# Sequence changes in a minibinder against a mycobacterial ferredoxin

The target is a ferredoxin from an unclassified Mycobacterium.

Target sequence: MARSGSHLFALLWSNNKDVAEVFMIRLRVDPTVCQGIGLCEILAPSLYEVGDDGQAHLLKDAALASELPDAGEAISQCPTGALSLERDDN

Starting binder sequence: SRYEPVEPVKVFIDKEGRKIRVGVFKDKNGNLVVFIVVKDKGKRYLYIREEFADVDNAKIVLKGDKVYIYDKDTGELILVVDINKIQ

A model of the two together, with the target as the first chain:
């Protein structure tokens, strides 16, 4: 038995994709709504990029806690509402 | 979402290589909301302007350093934005 619960906790932190399915916030872009104006890549440049196809694309599947304010701002300001967060533990 | 597009977002690349995206939208009250996003050598600038104008069809033109937005049905000039003055 490992009484250092930090090992189990560290595994959850180090495995972002698995944790994102349980504890992380996933980013979504709706391509049927996105108009490609690009506020997202200004407000959250670590998370979004407008591609040559004129659509917003994710640079990563989930936001770090430190990136959530920027993600929230990008979502709030998107004129057509193409951006969203999904909380898998909800 | 707060806005509906009046036209698809128009993309320009000017003679200096700057990418300029112009979006013309309507809010829930039918007022025009114009977004201009400029990317210049990695720098990005954002302009947002609300206009109390009932425009169903827009014509968007880049001429020199200025974006012109017209009511396509009437020919009326709605907005002119100098992209060098966007911060």
């Amino acid at each position: 038995m490992a009484r250092s619960g930090s090992h189990l906790f560290a595994l959850l932190w180090s495995n972002n994709k698995d944790v994102a399915e349980v504890f992380m916030i996933r980013l979504r872009v709706d391509p049927t709504v996105c108009q490609g104006i690009g506020l997202c890549e200004i407000l959250a440049p670590s998370l979004y990029e407008v591609g040559d196809d004129g659509q917003a694309h994710l640079l990563k599947d989930a936001a770090l806690a430190s990136e959530l304010p920027d993600a929230g701002e990008a979502i709030s300001q998107c004129p057509t509402g193409a951006l969203s967060l999904e909380r898998d533990d909800n | 979402s707060r806005y509906e597009p009046v036209e698809p977002v128009k993309v320009f690349i000017d003679k200096e290589g700057r990418k300029i995206r112009v979006g013309v939208f309507k809010d829930k009250n039918g007022n025009l909301v114009v977004f201009i996003v400029v990317k210049d050598k990695g720098k990005r600038y954002l302009y947002i302007r609300e206009e109390f104008a009932d425009v169903d069809n827009a014509k968007i033109v880049l001429k020199g350093d200025k974006v012109y937005i017209y009511d396509k049905d009437t020919g009326e000039l709605i907005l002119v934005v100098d992209i060098n003055k966007i911060q």

All structures and outcomes here are computed predictions, and none comes from a laboratory measurement.

## Trial 1: R2S + K19Y

With R2S + K19Y, predicted binding is essentially unchanged. The binder's R2, in the N-terminal loop, hydrogen bonds to the backbone of target S76, whereas the shorter serine rests against target T80. Position 19, on the binder's second strand, has no lasting target contact as lysine or tyrosine. Elsewhere, binder Y45 and Y47 pick up target I42 and L39, respectively. The arginine's hydrogen bond may be dispensable, or the new contacts may offset its loss. The starting design remains the baseline.

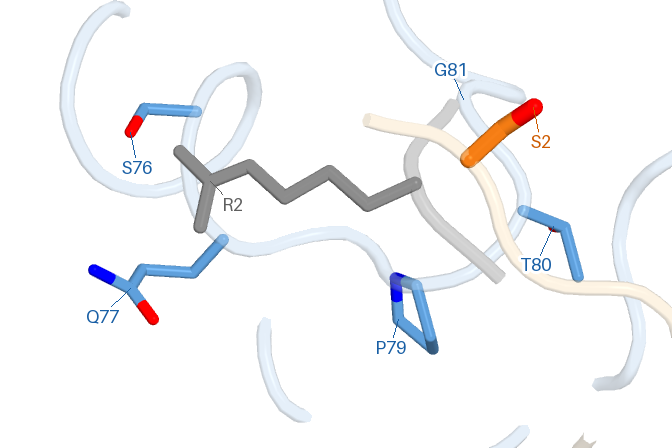
R2S near target S76 and T80, with the old side chain in gray, the new one in orange and target residues in blue. The close-ups each come from a single predicted structure, whose polar contacts are dashed; the description keeps to bonds found in a majority of the models.

## Trial 2: K19V + R21K

The modelled interaction gets weaker with K19V + R21K. On the second strand, binder R21 lies against target I37 and V50 and forms a salt bridge with target E41. Lysine keeps the charge and the I37 contact, but gives up V50 and the salt bridge, bonding to the backbone of target G36 instead. Arginine's longer reach and broad guanidinium group may suit this site better. Position 19 stays off the target, so R21K is the likelier cause, though it is not tested alone.

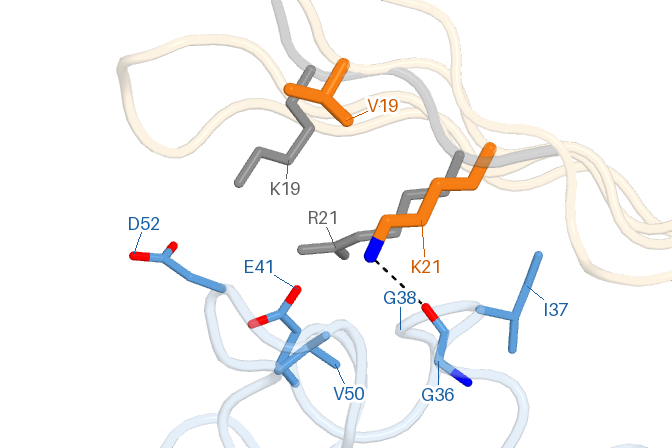
R21K and K19V, shown with target G36, I37, E41 and V50.

## Trial 3: R21K + V22Y

R21K + V22Y gives a predicted loss. Binder K21 again trades target E41 and V50 for the G36 backbone, while its strand neighbor at position 22 only grazes target I37 as either valine or tyrosine. Binder Y45 and Y47 gain the same contacts as in trial 1, without rescuing the design. Seeing the same rearrangement with a different second mutation adds to the suspicion that lysine cannot stand in for R21.

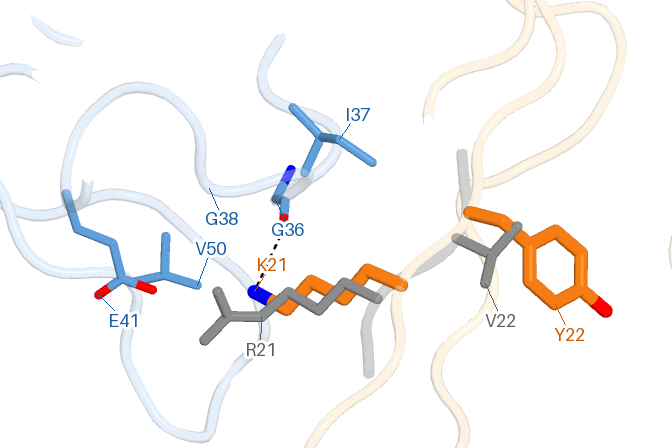
R21K and V22Y, shown with target G36, I37, E41 and V50.

## Trial 4: F25L + F35H

The modelled interface deteriorates sharply with F25L + F35H. Binder F25, on the second strand, covers target P79 and T80, while leucine touches I37 and P79 and leaves T80. On the third strand, histidine keeps the contacts of binder F35 with target I37, L39 and P79, but puts a smaller, more polar ring on that hydrophobic patch. Binder R21 also loses target I37.

New salt bridges, from binder K19 to target D52 and binder R44 to target E41, do not make up the difference. Poorer nonpolar burial is a plausible reason, but the blame cannot be divided between the mutations.

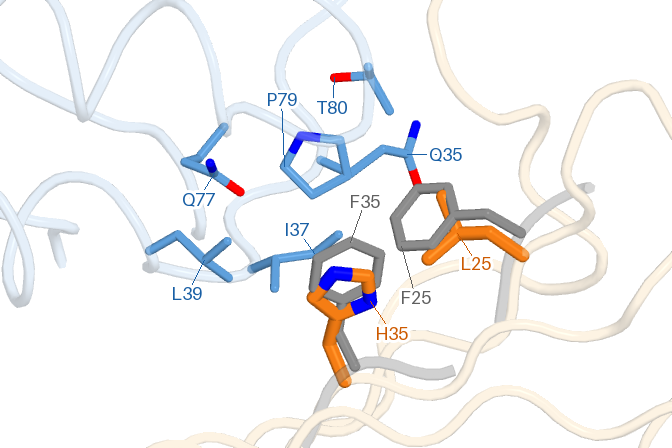
F35H and F25L, shown with target I37, L39, P79 and T80.

## Trial 5: S1D + P5Y

The S1D + P5Y variant is expected to be a much weaker binder. Both positions lie in the binder's N-terminal loop. S1 sits against target T80, which aspartate only brushes, and position 5 meets target Q35 as either proline or tyrosine. Binder K19 gains a salt bridge to target D52. These modest changes do not explain so large a loss. Removing the proline could loosen the loop, or the added negative charge could be unwelcome on an acidic target.

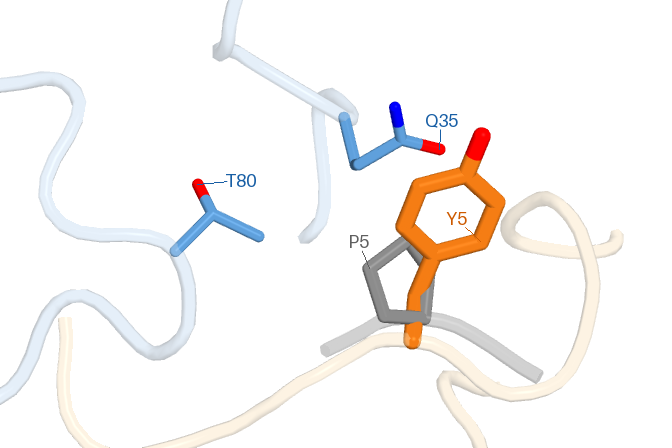
P5Y, shown with target Q35 and T80.

## Trial 6: S1P + Y47Q

Predicted binding is improved by S1P + Y47Q. Proline at binder position 1 gives up the serine's contact with target T80 and finds no stable replacement. On the fourth strand, binder Y47 has no persistent target contact, and glutamine there just reaches target Q77. Nearby, binder Y45 settles against target L39.

That added hydrophobic contact may help, as may a stiffer N-terminus, but the contacts offer no clear explanation and neither mutation can be credited alone. Both are carried forward in the new baseline.

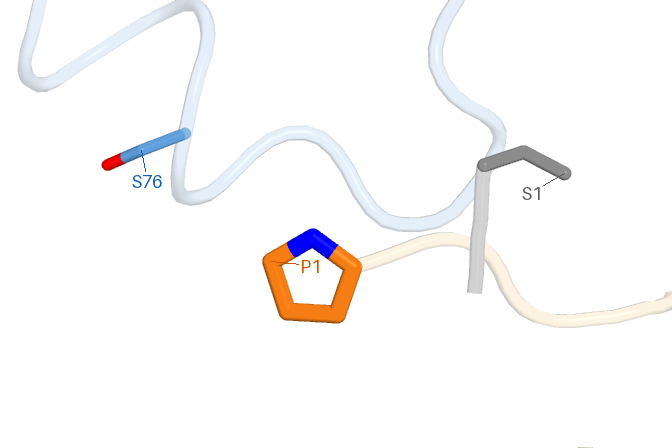
S1P near target S76, with the old binder laid onto the new pose.

## Trial 7: V9N

V9N reduces predicted binding. The binder's V9 is a loop residue nestled against target Q35 and I37. Asparagine replaces that packing with hydrogen bonds to the backbone of target Q35 and G36. A polar group has to shed water to make such bonds, so they may repay less than a valine tucked against an isoleucine.

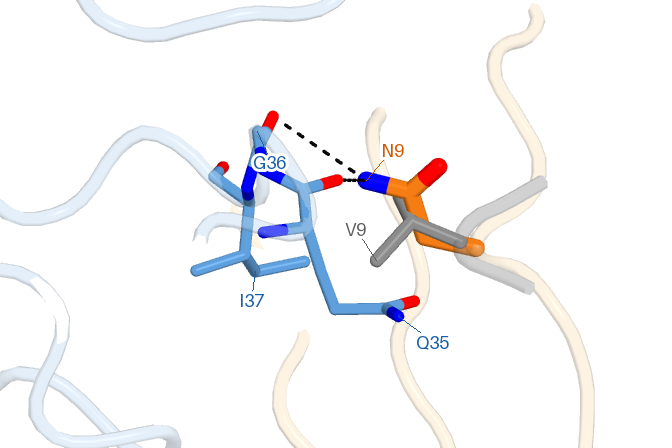
V9N, shown with target Q35, G36 and I37.

## Trial 8: V9M

V9M brings a large predicted loss. Methionine keeps the binder's contact with target I37, but lies against G36 instead of Q35. Hydrophobicity alone is evidently not enough here. Taken with the asparagine result, this suggests that the site suits valine's compact, branched shape, which a long, flexible side chain does not reproduce.

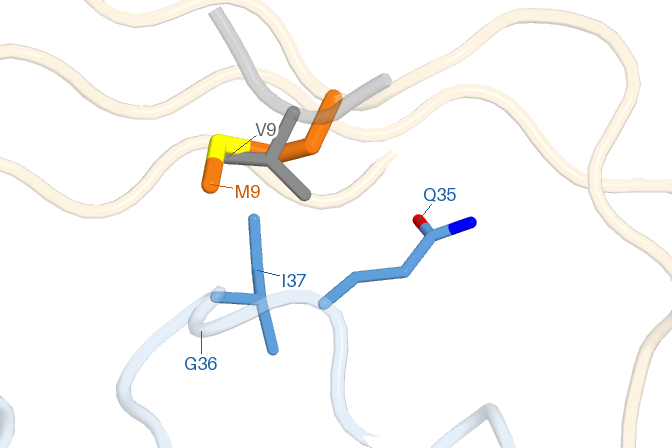
V9M, shown with target Q35, G36 and I37.

## Trial 9: E7V

E7V leaves the modelled interaction about where it was. This binder loop position makes only glancing contact with target Q35, as either glutamate or valine. With so little of the side chain engaged, its charge seems to matter little. The baseline keeps E7.

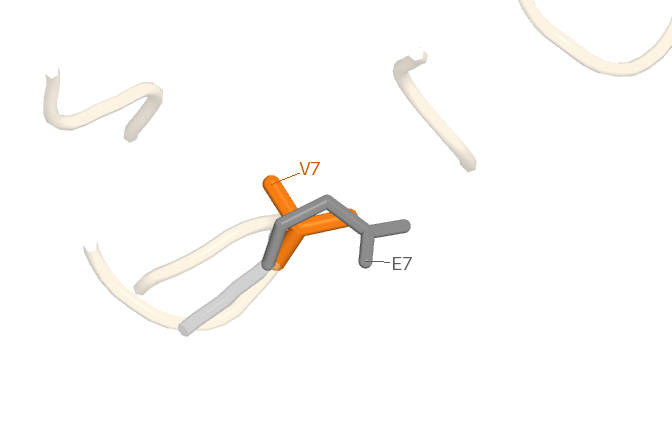
E7V, with no target residue close enough to be drawn.

## Trial 10: F35Y

The modelled interaction gets stronger with F35Y. Tyrosine on the binder's third strand covers the same target residues as phenylalanine: I37, L39 and P79. The new contacts appear at the N-terminus, where binder P1 now leans on target P79 and makes a backbone-to-backbone hydrogen bond with target G81.

Unlike the histidine in trial 4, tyrosine retains the full benzene ring. Its hydroxyl has no identified hydrogen bond to the target, so the benefit may come from a subtle shift in fit that lets the terminus dock. As the only mutation, F35Y gets the credit, and it joins the baseline.

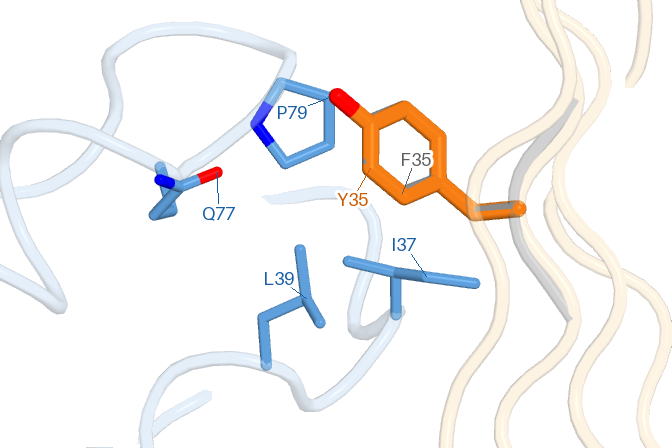
F35Y, shown with target I37, L39, Q77 and P79.

## Trial 11: P1M + F25L

Predicted binding falls steeply with P1M + F25L. In the baseline, binder P1 touches target C78 and P79 and bonds to the G81 backbone, while binder F25 spans target Q35, P79 and T80. The variant cannot be placed reliably on the target, so its contacts are unknown. Both mutations swap a ring for a more flexible side chain around target P79, which may undermine that part of the interface. F25L also features in the large loss of trial 4, but again has company.

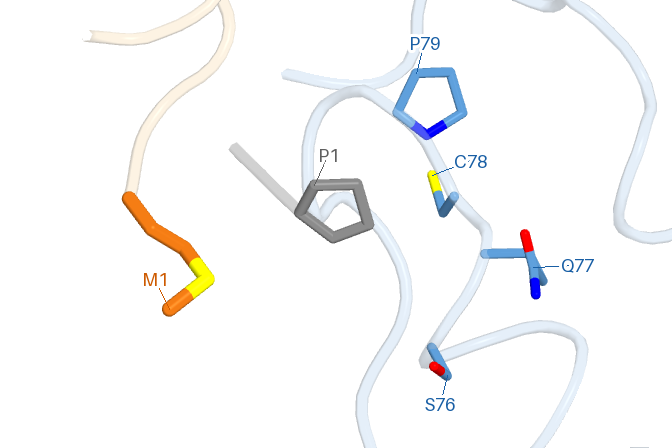
P1M near target C78 and P79, with the variant laid onto the earlier design's pose.

## Trial 12: R21S

With R21S, the design is expected to be a weaker binder. Serine only skims target G36 and I37, losing the arginine's packing against I37 and V50 and its salt bridge to E41. Binder P1 also slips from target P79 and G81 to T80, and binder V37 loses target I42. New hydrogen bonds from binder R2 to the backbone of target S76 and Q77 do not compensate. This single mutation supports what the lysine variants suggest: position 21 benefits from arginine's combination of reach and charge.

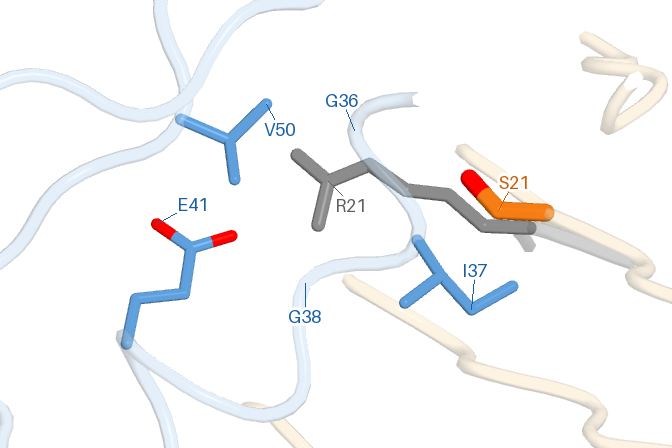
R21S, shown with target G36, I37, E41 and V50.

## Trial 13: Y3L + V37W

Y3L + V37W makes the modelled interface deteriorate badly. Leucine in the binder's N-terminal loop preserves both the backbone hydrogen bond and the packing that Y3 has with target P79. On the third strand, binder V37 fits among target I37, L39 and I42. Tryptophan keeps only I42 of these, and instead lies against target G38 and bonds to its backbone.

The surroundings shift too. Binder P1 loses target P79 and G81, binder K43 replaces K39 against target E41, and binder R21 bonds to the target I37 backbone. The indole is probably too bulky for the valine's place, although a cost from Y3L cannot be excluded.

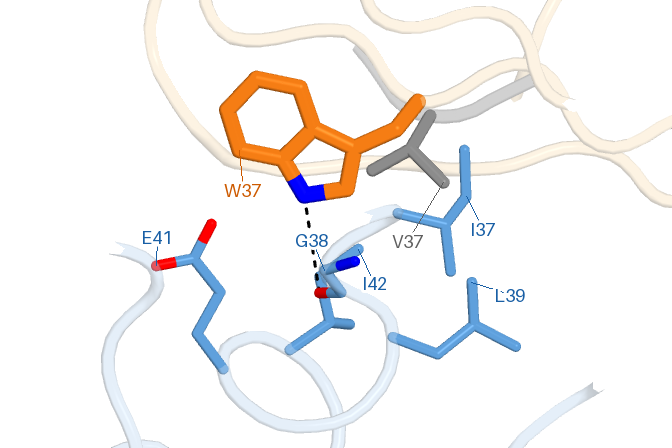
V37W, shown with target I37, G38, L39 and I42.

## Trial 14: V9A

The modelled interaction weakens with V9A. Alanine stays against target Q35 and bonds to it through the binder's backbone, but no longer reaches target I37. Binder F25 picks up I37, while binder P1 loses its packing against target P79. Since both a smaller and a longer nonpolar residue do worse, valine appears well matched to this space.

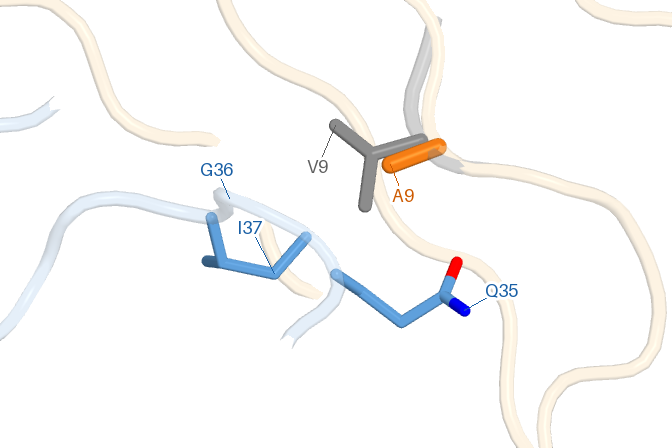
V9A, shown with target Q35, G36 and I37.

## Trial 15: K19N + Y45I

K19N + Y45I results in a predicted loss. Binder position 19 remains out of steady contact. On the fourth strand, binder Y45 lies against target L39, a contact that isoleucine does not hold. Binder Q47 moves onto L39, but P1 loses target P79 and G81, and binder K43 loses target I42. The shorter side chain at position 45 is the more likely cause, though the pairing leaves that unproven.

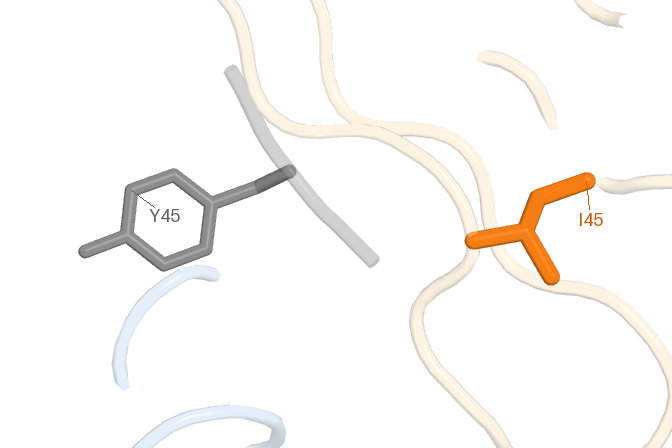
Y45I, with the old binder laid onto the new pose and no target residue close enough to be drawn.

## Trial 16: R2N + V9S

Predicted binding is greatly reduced by R2N + V9S. Binder position 2 only brushes target P79, T80 and G81, before and after. Serine at position 9 makes a backbone hydrogen bond to target Q35 but loses the valine's packing against both Q35 and I37, and binder P1 no longer rests on target P79. The other position 9 variants point toward V9S, although R2N may add to the loss.

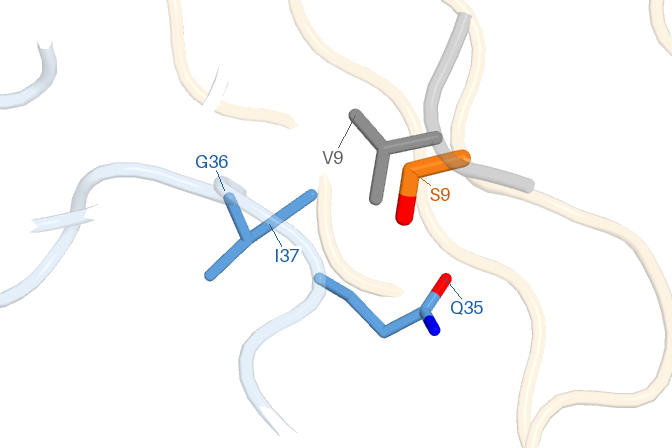
V9S, shown with target Q35, G36 and I37.

## The final design and what the target wants

The best design is the baseline from trial 10, carrying S1P + F35Y + Y47Q. It is expected to be a stronger binder than the starting design, and its interface is modelled with confidence.

Final binder sequence: PRYEPVEPVKVFIDKEGRKIRVGVFKDKNGNLVVYIVVKDKGKRYLQIREEFADVDNAKIVLKGDKVYIYDKDTGELILVVDINKIQ

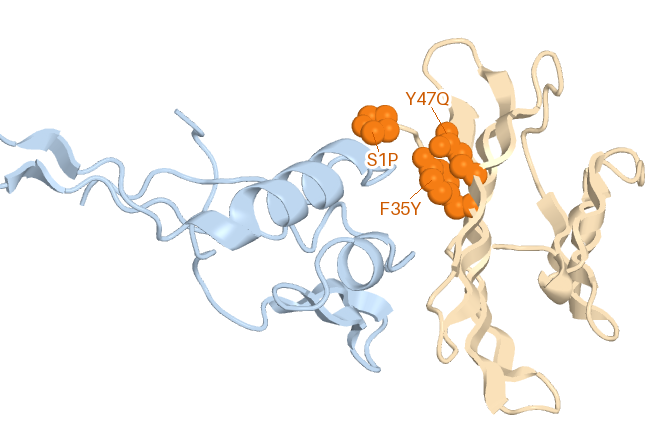
The whole final complex, with the target in pale blue, the binder in pale orange and the side chains that differ from the start as orange spheres.

The predictions favor close nonpolar cover over target I37, L39, I42 and P79. On the binder, that means tyrosine at position 35, compact valine at position 9 and arginine at position 21 to reach target I37, V50 and E41. Single mutations support all three choices. Paired mutations suggest, less firmly, keeping an aromatic ring at positions 25 and 45 and a small branched side chain at position 37.

Around that core, the favored design holds the target's C78 to G81 loop with binder P1 and Y3, and meets target Q35 with P5. Binder K39 adds a salt bridge to target E41, and K43 rests on target I42. Position 7 accepts valine, and positions 2 and 19 tolerate serine and tyrosine together.

The predictions argue against making position 9 smaller, longer or polar, and against shortening R21. Tryptophan at position 37, histidine at 35 and leucine at 25 are also suspect. Extra hydrogen bonds and salt bridges appear in several variants with weaker predicted binding, so they look like a poor trade for well-fitted hydrophobic packing on this target.